# Designing a nanobody against a RelE/ParE family toxin

The surface this nanobody covers is mostly helical, with exposed leucines at its centre, acidic side chains alongside, a strand at one edge and an arginine-bearing loop at another. It belongs to a bacterial RelE/ParE family toxin from a type II toxin-antitoxin system.

Target sequence: MKRVTFHEDADAELIEAARYYEARTPSLGLALLLDIEDAVEQIQANPKAFPLVGTEVRHKLLRRFPYSVMYAIEPDRIRVVAVAHQRRRPSYWLHRLT

Starting nanobody: EVQLLESGGGEVQPGGSLRLSCAASGFTIGKYMLSWYRQAPGKQREWVSTILRNGYTFYAESVKGRFTISRDNAKNTLYLQMSSLRAEDTAVYYCAALRRSDDGEVTFPLNPNVYWGQGTLVTVKP

Modelled complex:
Amino acid sequence: MKRVTFHEDADAELIEAARYYEARTPSLGLALLLDIEDAVEQIQANPKAFPLVGTEVRHKLLRRFPYSVMYAIEPDRIRVVAVAHQRRRPSYWLHRLT
Amino acid sequence: EVQLLESGGGEVQPGGSLRLSCAASGFTIGKYMLSWYRQAPGKQREWVSTILRNGYTFYAESVKGRFTISRDNAKNTLYLQMSSLRAEDTAVYYCAALRRSDDGEVTFPLNPNVYWGQGTLVTVKP
Repeated sequence: MKRVTFHEDADAELIEAARYYEARTPSLGLALLLDIEDAVEQIQANPKAFPLVGTEVRHKLLRRFPYSVMYAIEPDRIRVVAVAHQRRRPSYWLHRLT
Repeated sequence: EVQLLESGGGEVQPGGSLRLSCAASGFTIGKYMLSWYRQAPGKQREWVSTILRNGYTFYAESVKGRFTISRDNAKNTLYLQMSSLRAEDTAVYYCAALRRSDDGEVTFPLNPNVYWGQGTLVTVKP
């Protein structure tokens, strides 16, 4: 299985989301992190199972949170380019592909 | 019996380093998402760092670049290497082990124990 890495802005988005939910309810930020872990495992197990957004980015919806894991399959890794809230403008992460 | 035991805390000068350990017994840490938290006097417990089962790591912005989370599955131990310590890092540090229930619910605690340690005190001298 290919290793998974996060773009620095995707990492920051995840951290901020986790902080946001934890501030609202104890352990809710941890629940988000657990959903991310599950999504990453499913992506690693079958990277092409989830729908394309455009030509090279795919997305996996989180089960319980209004976020998608946006990722690209590269020769040596799977790169998470965004942890995108569903209310963000579509494709705001495109510049991260470079 | 399931237990987490933190150690390695102490007093340190600003700019100094400490390595915290969290020894687990009664379960295999490699099967869990593992985290460090800290609680300063008069403040709520705050998240510090997490390591996923696949080894990917996350850090709170306040510690990024200074702290490194790691685990040794053979020793069943979680670590936090702290460097460039500052007065604001003074806190009791706790480790935690978490997993999702089989029905997909995250109930905190998953049974009455999200497995928390008892904590180890880190004091950064003024």

All structures and changes in binding described here are predicted, not measured. Numbering is sequential along each chain and follows no antibody scheme.

At the start, the binder's CDR2 lies against target F6, D11, L14 and E37, while CDR1 and CDR3 cover target L30, L33 and L34. Each design mutates the current lead, initially the starting nanobody, and is compared with it.

## Design 1: Y56F/R100L

Binder Y56 in CDR2 rests on target T5 and F6. R100 in CDR3 touches target L34 and forms a salt bridge with D35. Predicted affinity falls sharply. The variant cannot be placed reliably, so its contacts are unknown, though losing the salt bridge is a plausible cost.

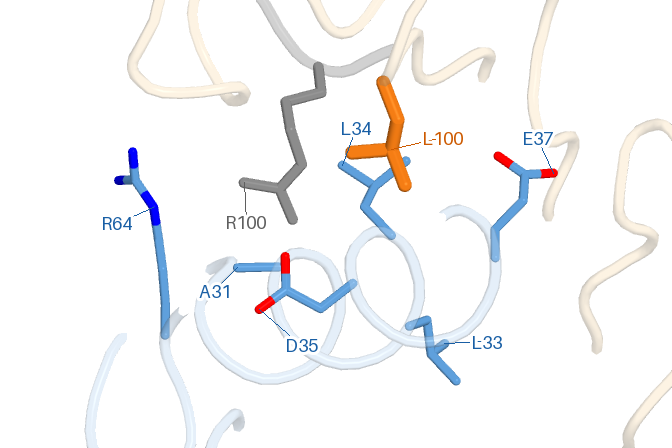
R100L, overlaid on the earlier pose, with the old side chain gray, the new one orange and target residues including L34, D35 and R64 blue. Only one of the repeated predictions is pictured each time, with dashes for its possible hydrogen bonds; the text follows the consensus of the predictions, so the two can differ.

## Design 2: R53K/Y56H

In CDR2, R53 pairs with target E37 and E41, and Y56 lies on the target's strand. This design ranks better and becomes the current lead.

K53 keeps the backbone hydrogen bond to target E37 and the salt bridge to E41. H56 still touches target F6 and adds a hydrogen bond to D11, which loses its salt bridge with binder K64. A small polar ring may suit this mixed patch, although the two mutations are not separated here.

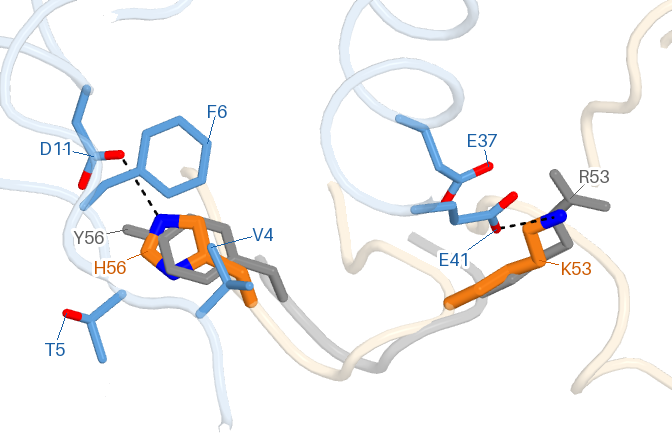
R53K/Y56H beside target F6, D11, E37 and E41.

## Design 3: H56V/R99V

Binder H56 spans target F6 and D11, whereas R99 in CDR3 only grazes target L34. The modelled interaction gets much weaker. V56 contacts target V4 and F6, and V99 has no lasting partner. Valine's side chain cannot hydrogen-bond to D11, which may explain part of the loss.

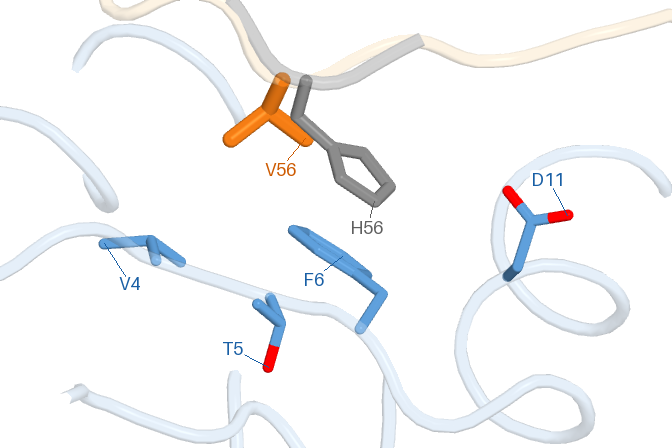
H56V with target V4, F6 and D11.

## Design 4: R100K

Binder R100 pairs with target D35, close to the like charges of target R63 and R64. The variant scores below the current lead. K100 keeps the salt bridge and touches target L34, so the contacts offer no clear explanation. Arginine's broader hydrogen-bonding group may fit better in this setting.

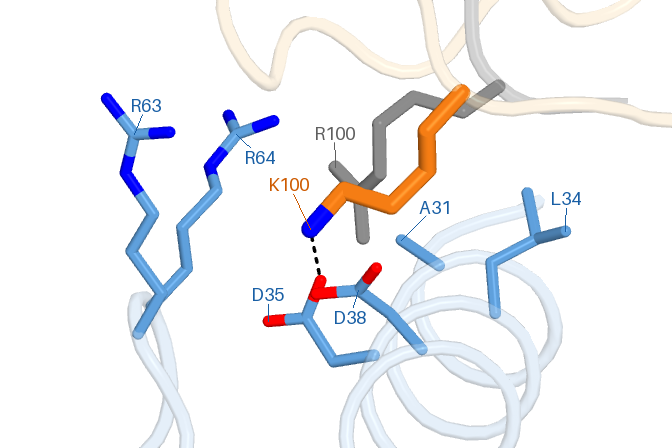
R100K among target L34, D35, R63 and R64.

## Design 5: M33L/E105M

M33 in CDR1 sits against target L33, L34 and E37, and E105 in CDR3 brushes target R64. Predicted affinity falls. The new leucine keeps the same partners, while M105 skims target R63 and R64. Removing a negative charge near those arginines could be the cost.

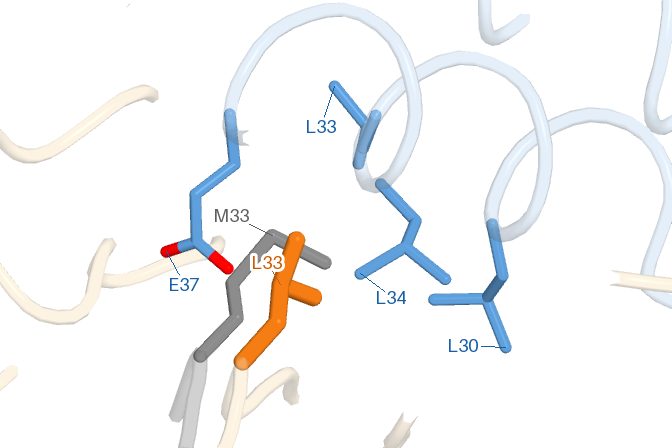
Binder M33L facing target L30, L33, L34 and E37.

## Design 6: M33L/F58L/L110N

Binder M33 lies on the target's central helix, F58 in CDR2 covers target F6, D11, L14 and I15, and L110 in CDR3 meets target A31, R64 and F65. The modelled interaction gets stronger, and all three mutations are carried forward.

Binder L33 gives up target E37, L58 gives up target F6, and N110 makes no persistent contact. These losses do not explain the gain, and no single mutation can be credited.

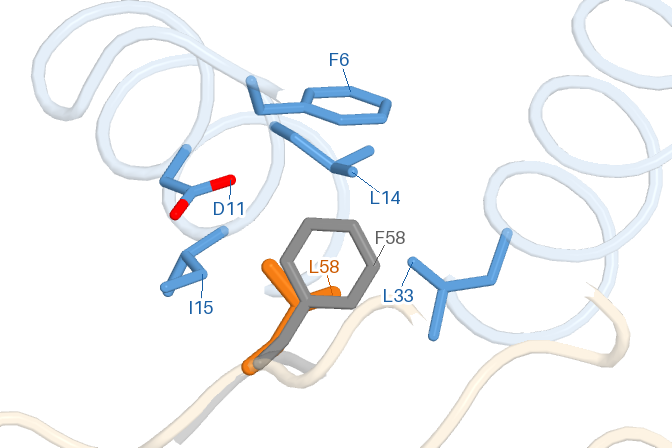
F58L over target F6, D11, L14 and I15.

## Design 7: K53Y/R100D/P109M

Binder K53 and R100 form salt bridges with target E41 and D35, respectively, while P109 in CDR3 lightly touches target P26 and S27. The combination ranks far worse.

Y53 keeps target E37 but loses the E41 bridge, and M109 finds no stable partner. D100 pairs with target R64 but puts a negative charge beside D35. Exchanging attraction for repulsion there probably contributes.

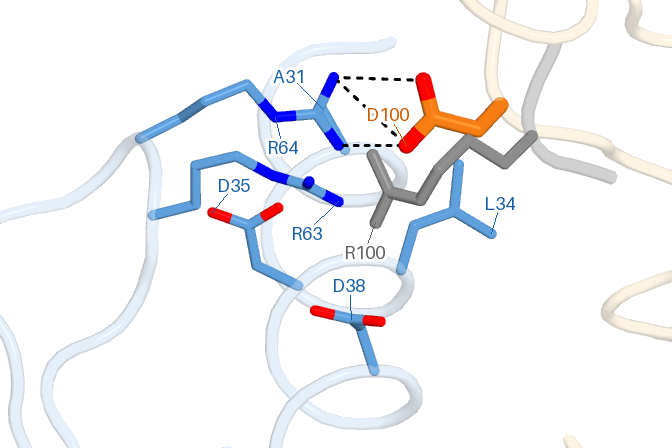
R100D near target D35, D38 and R64.

## Design 8: L33V/H56L/R100F

Binder L33 touches target L33 and L34, H56 hydrogen-bonds to target D11, and R100 engages target D35 and the backbone of L34. The design scores far below the current lead. No dependable pose emerges, but neither leucine nor phenylalanine could supply the polar side-chain bonds removed.

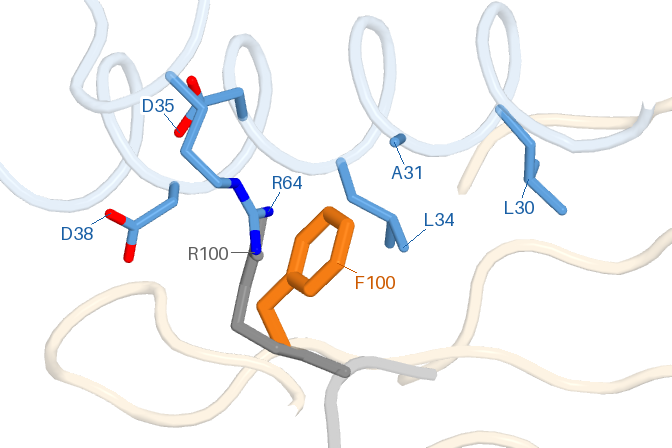
R100F with target L34, D35, D38 and R64.

## Design 9: P112I

P112 in CDR3 has no sustained contact with the target. Predicted affinity rises, making this design the current lead.

I112 reaches target L30, A31 and L34, and binder F108 gains contact with target R64 and F65. The branched hydrocarbon probably covers exposed nonpolar surface, and removing proline may also let the loop settle differently.

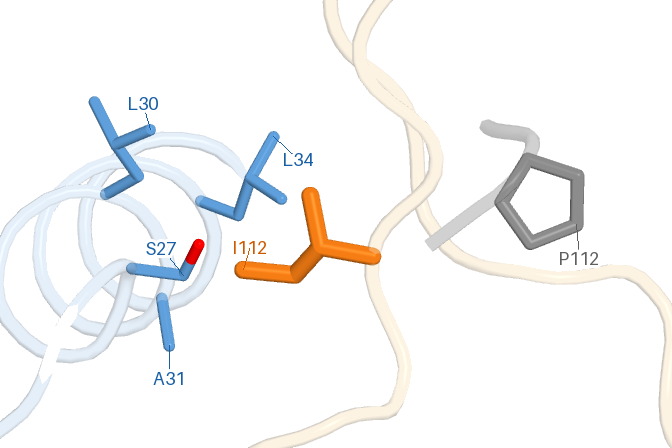
P112I beside target L30, A31 and L34, with the old binder overlaid on the new pose.

## Design 10: H56Y

Binder H56, which contacts target F6 and D11, reverts to the starting tyrosine. Predicted affinity falls steeply.

Y56 lies on target T5 and F6 without the D11 hydrogen bond, and binder L58 loses target D11 and I15. This single mutation shows that histidine matters here, perhaps because the larger ring disturbs neighbouring packing.

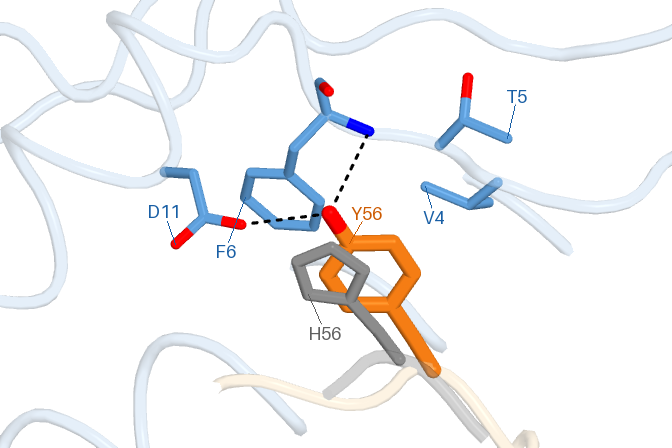
H56Y alongside target T5, F6 and D11.

## Design 11: L98I

L98 in CDR3 rests against target L30. The variant scores above the current lead and replaces it.

I98 touches the same leucine, and I112 gains target S27. Meanwhile K53 loses its bridge to target E41, and R100 and F108 stop packing against target R64. Branching nearer the backbone may adjust the loop, but the contacts leave the cause uncertain.

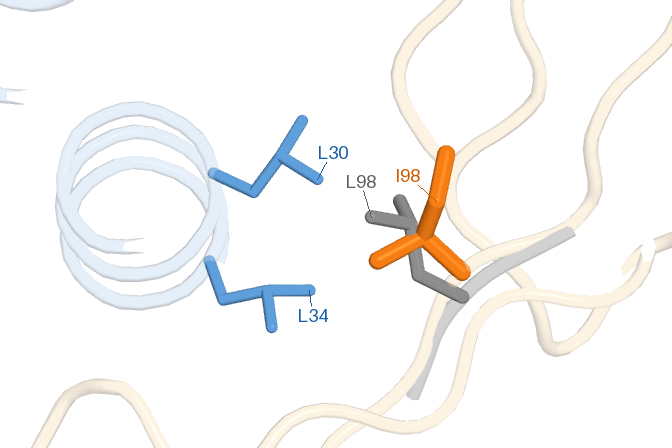
L98I next to target L30 and L34.

## Design 12: L33S/N54Y/R99W

Binder L33 contacts target L33, L34 and E37. N54 in CDR2 skims target V4, V40 and Q44, and R99 grazes target L34. The modelled interaction gets weaker.

S33 hydrogen-bonds to target E37 but leaves the leucines, and neither new aromatic makes more than glancing contact. Lost hydrophobic packing is a likely contributor.

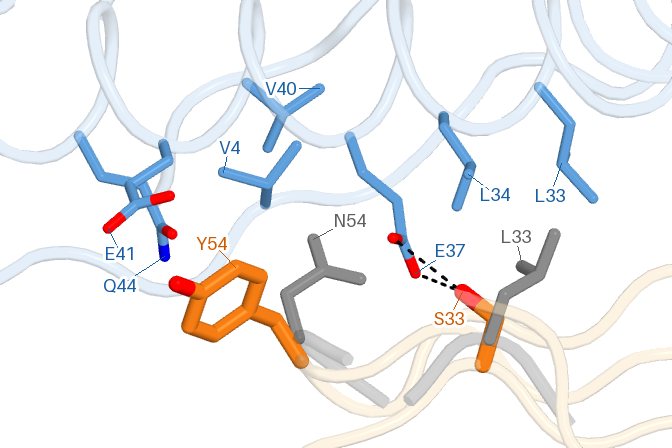
Binder L33S/N54Y with target L33, L34, E37 and Q44.

## Design 13: T57K/V106Y/N110I

T57 in CDR2 brushes target D11. In CDR3, V106 brushes target R63 and R64, and N110 lies against target S27 and L28. Predicted affinity is essentially unchanged, and the current lead stays.

K57 remains marginal, Y106 has no steady partner, and I110 shifts to target A31 and R64. These positions appear tolerant.

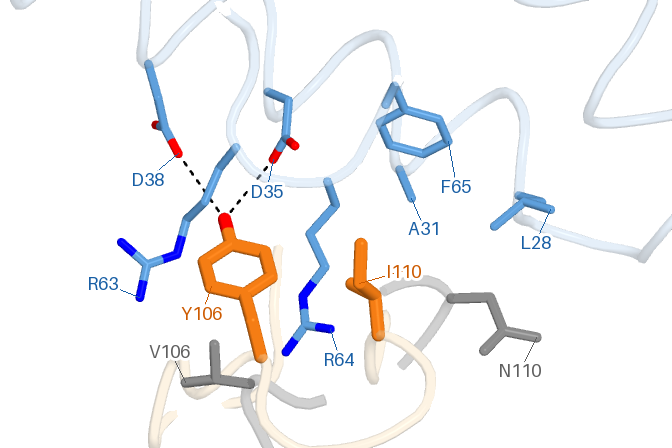
V106Y/N110I with target L28, A31, R63 and R64.

## Design 14: K31D/L52F/H56Y

K31 in CDR1 makes no lasting contact, L52 in CDR2 touches target E37, and H56 spans target F6 and D11. This design ranks worse.

D31 stays unengaged and F52 adds target I36. Y56 keeps the hydrogen bond to target D11 this time, yet binder L58 again loses D11. Tyrosine's drawback may therefore lie in its fit, beyond any one bond.

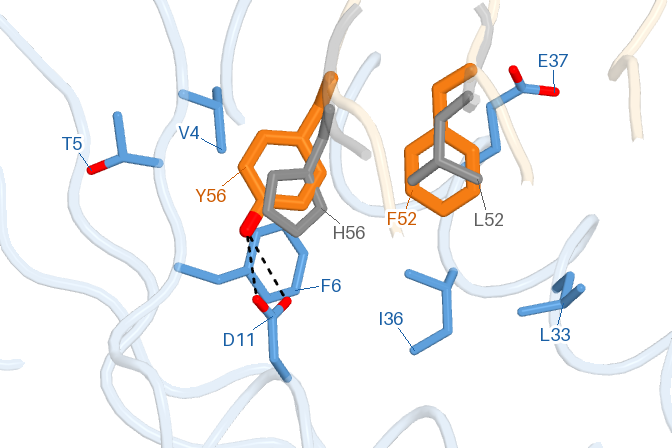
L52F/H56Y beside target F6, D11, I36 and E37.

## Design 15: N110L

Binder N110 sits on target S27 and L28. The variant scores about level with the current lead and is not kept. L110 touches the same residues, suggesting that this contact does not need an amide.

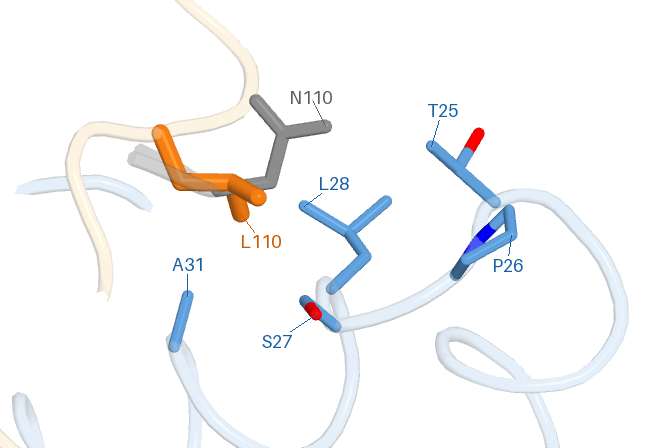
N110L near target S27 and L28.

## Design 16: L52F/R100K

Binder L52 contacts target E37, and R100 now pairs with both target D35 and D38. The modelled interaction holds about steady, so the current lead remains.

F52 adds target L33, and K100 preserves both salt bridges. Since R100K alone ranks worse in design 4, either this background tolerates lysine or F52 offsets its cost.

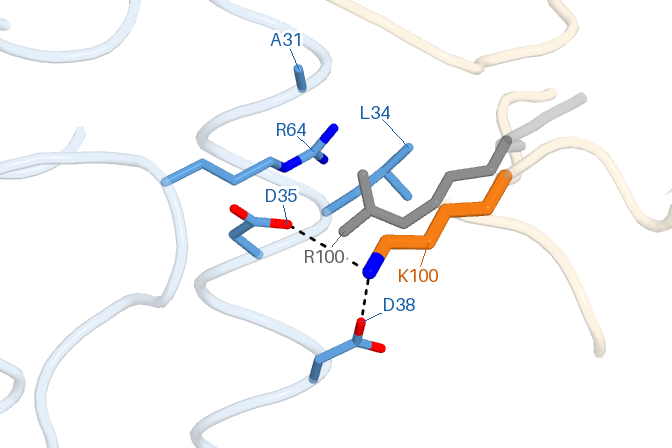
R100K with target L34, D35, D38 and R64.

## Design 17: L52F/I98A

Binder L52 and I98 touch target E37 and L30, respectively. The design ranks about the same, and neither mutation is kept.

F52 spreads across target L14, L33, I36 and E37, while A98 loses target L30. Packing gained at one site may balance packing lost at the other.

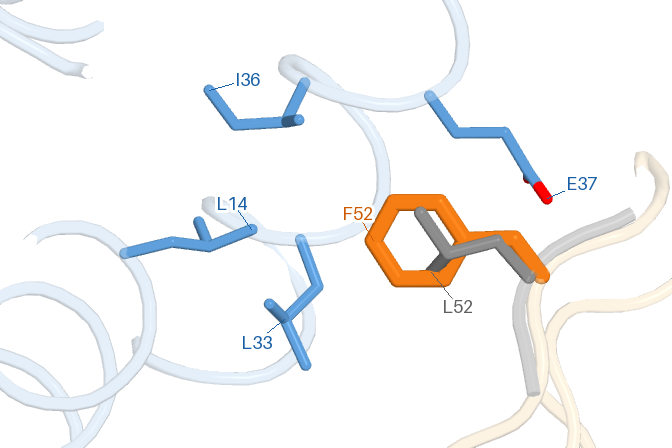
L52F among target L14, L33, I36 and E37.

## Design 18: K53N/R100Q/P109D

Binder K53 contacts target E37, R100 bridges to target D35 and D38, and P109 rests on target L28 and R64. Predicted affinity falls by a wide margin.

N53 retains target E37, but binder L33 and L52 lose it. Q100 trades its salt bridges for a hydrogen bond to target R64, and D109 disengages. Making the binder more negative probably suits this acidic helix poorly.

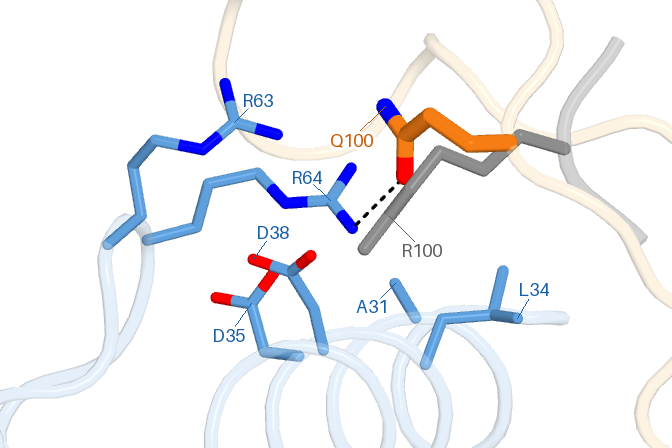
R100Q near target D35, D38 and R64.

## The final design and what the target favors

Design 11 is the best overall and ranks far better than the start. It carries M33L/R53K/Y56H/F58L/L98I/L110N/P112I, and its interface is predicted with confidence.

Final sequence: EVQLLESGGGEVQPGGSLRLSCAASGFTIGKYLLSWYRQAPGKQREWVSTILKNGHTLYAESVKGRFTISRDNAKNTLYLQMSSLRAEDTAVYYCAAIRRSDDGEVTFPNNINVYWGQGTLVTVKP

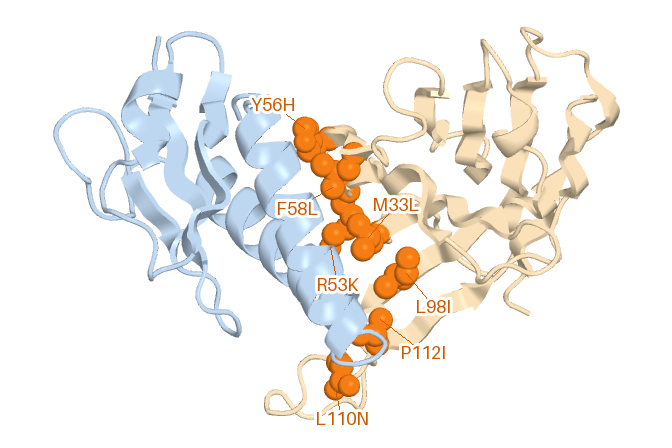
The final complex, with the target pale blue, the binder pale orange and side chains that differ from the start as orange spheres.

The predictions favor aliphatic side chains over the target's helices: leucine at binder position 33 against target L33 and L34, isoleucine at 98 against target L30, and isoleucine at 112 against target S27 and A31. Each isoleucine is supported by a single mutation. Nearby, binder L58 covers target L14 and I15, with framework W47 also on I15.

Around this core, they favor histidine at binder position 56 for target F6 and D11, and arginine at 100 for target D35 and D38. Binder K53 holds a backbone hydrogen bond to target E37. Position 110 accepts polar or nonpolar side chains, and phenylalanine at 52 brings no demonstrated gain.

The predictions argue most directly against tyrosine at 56. On the evidence of combined mutations, they also disfavor aliphatic residues at 56, side chains smaller than leucine at 33, and, most consistently, loss of the positive charge at 100.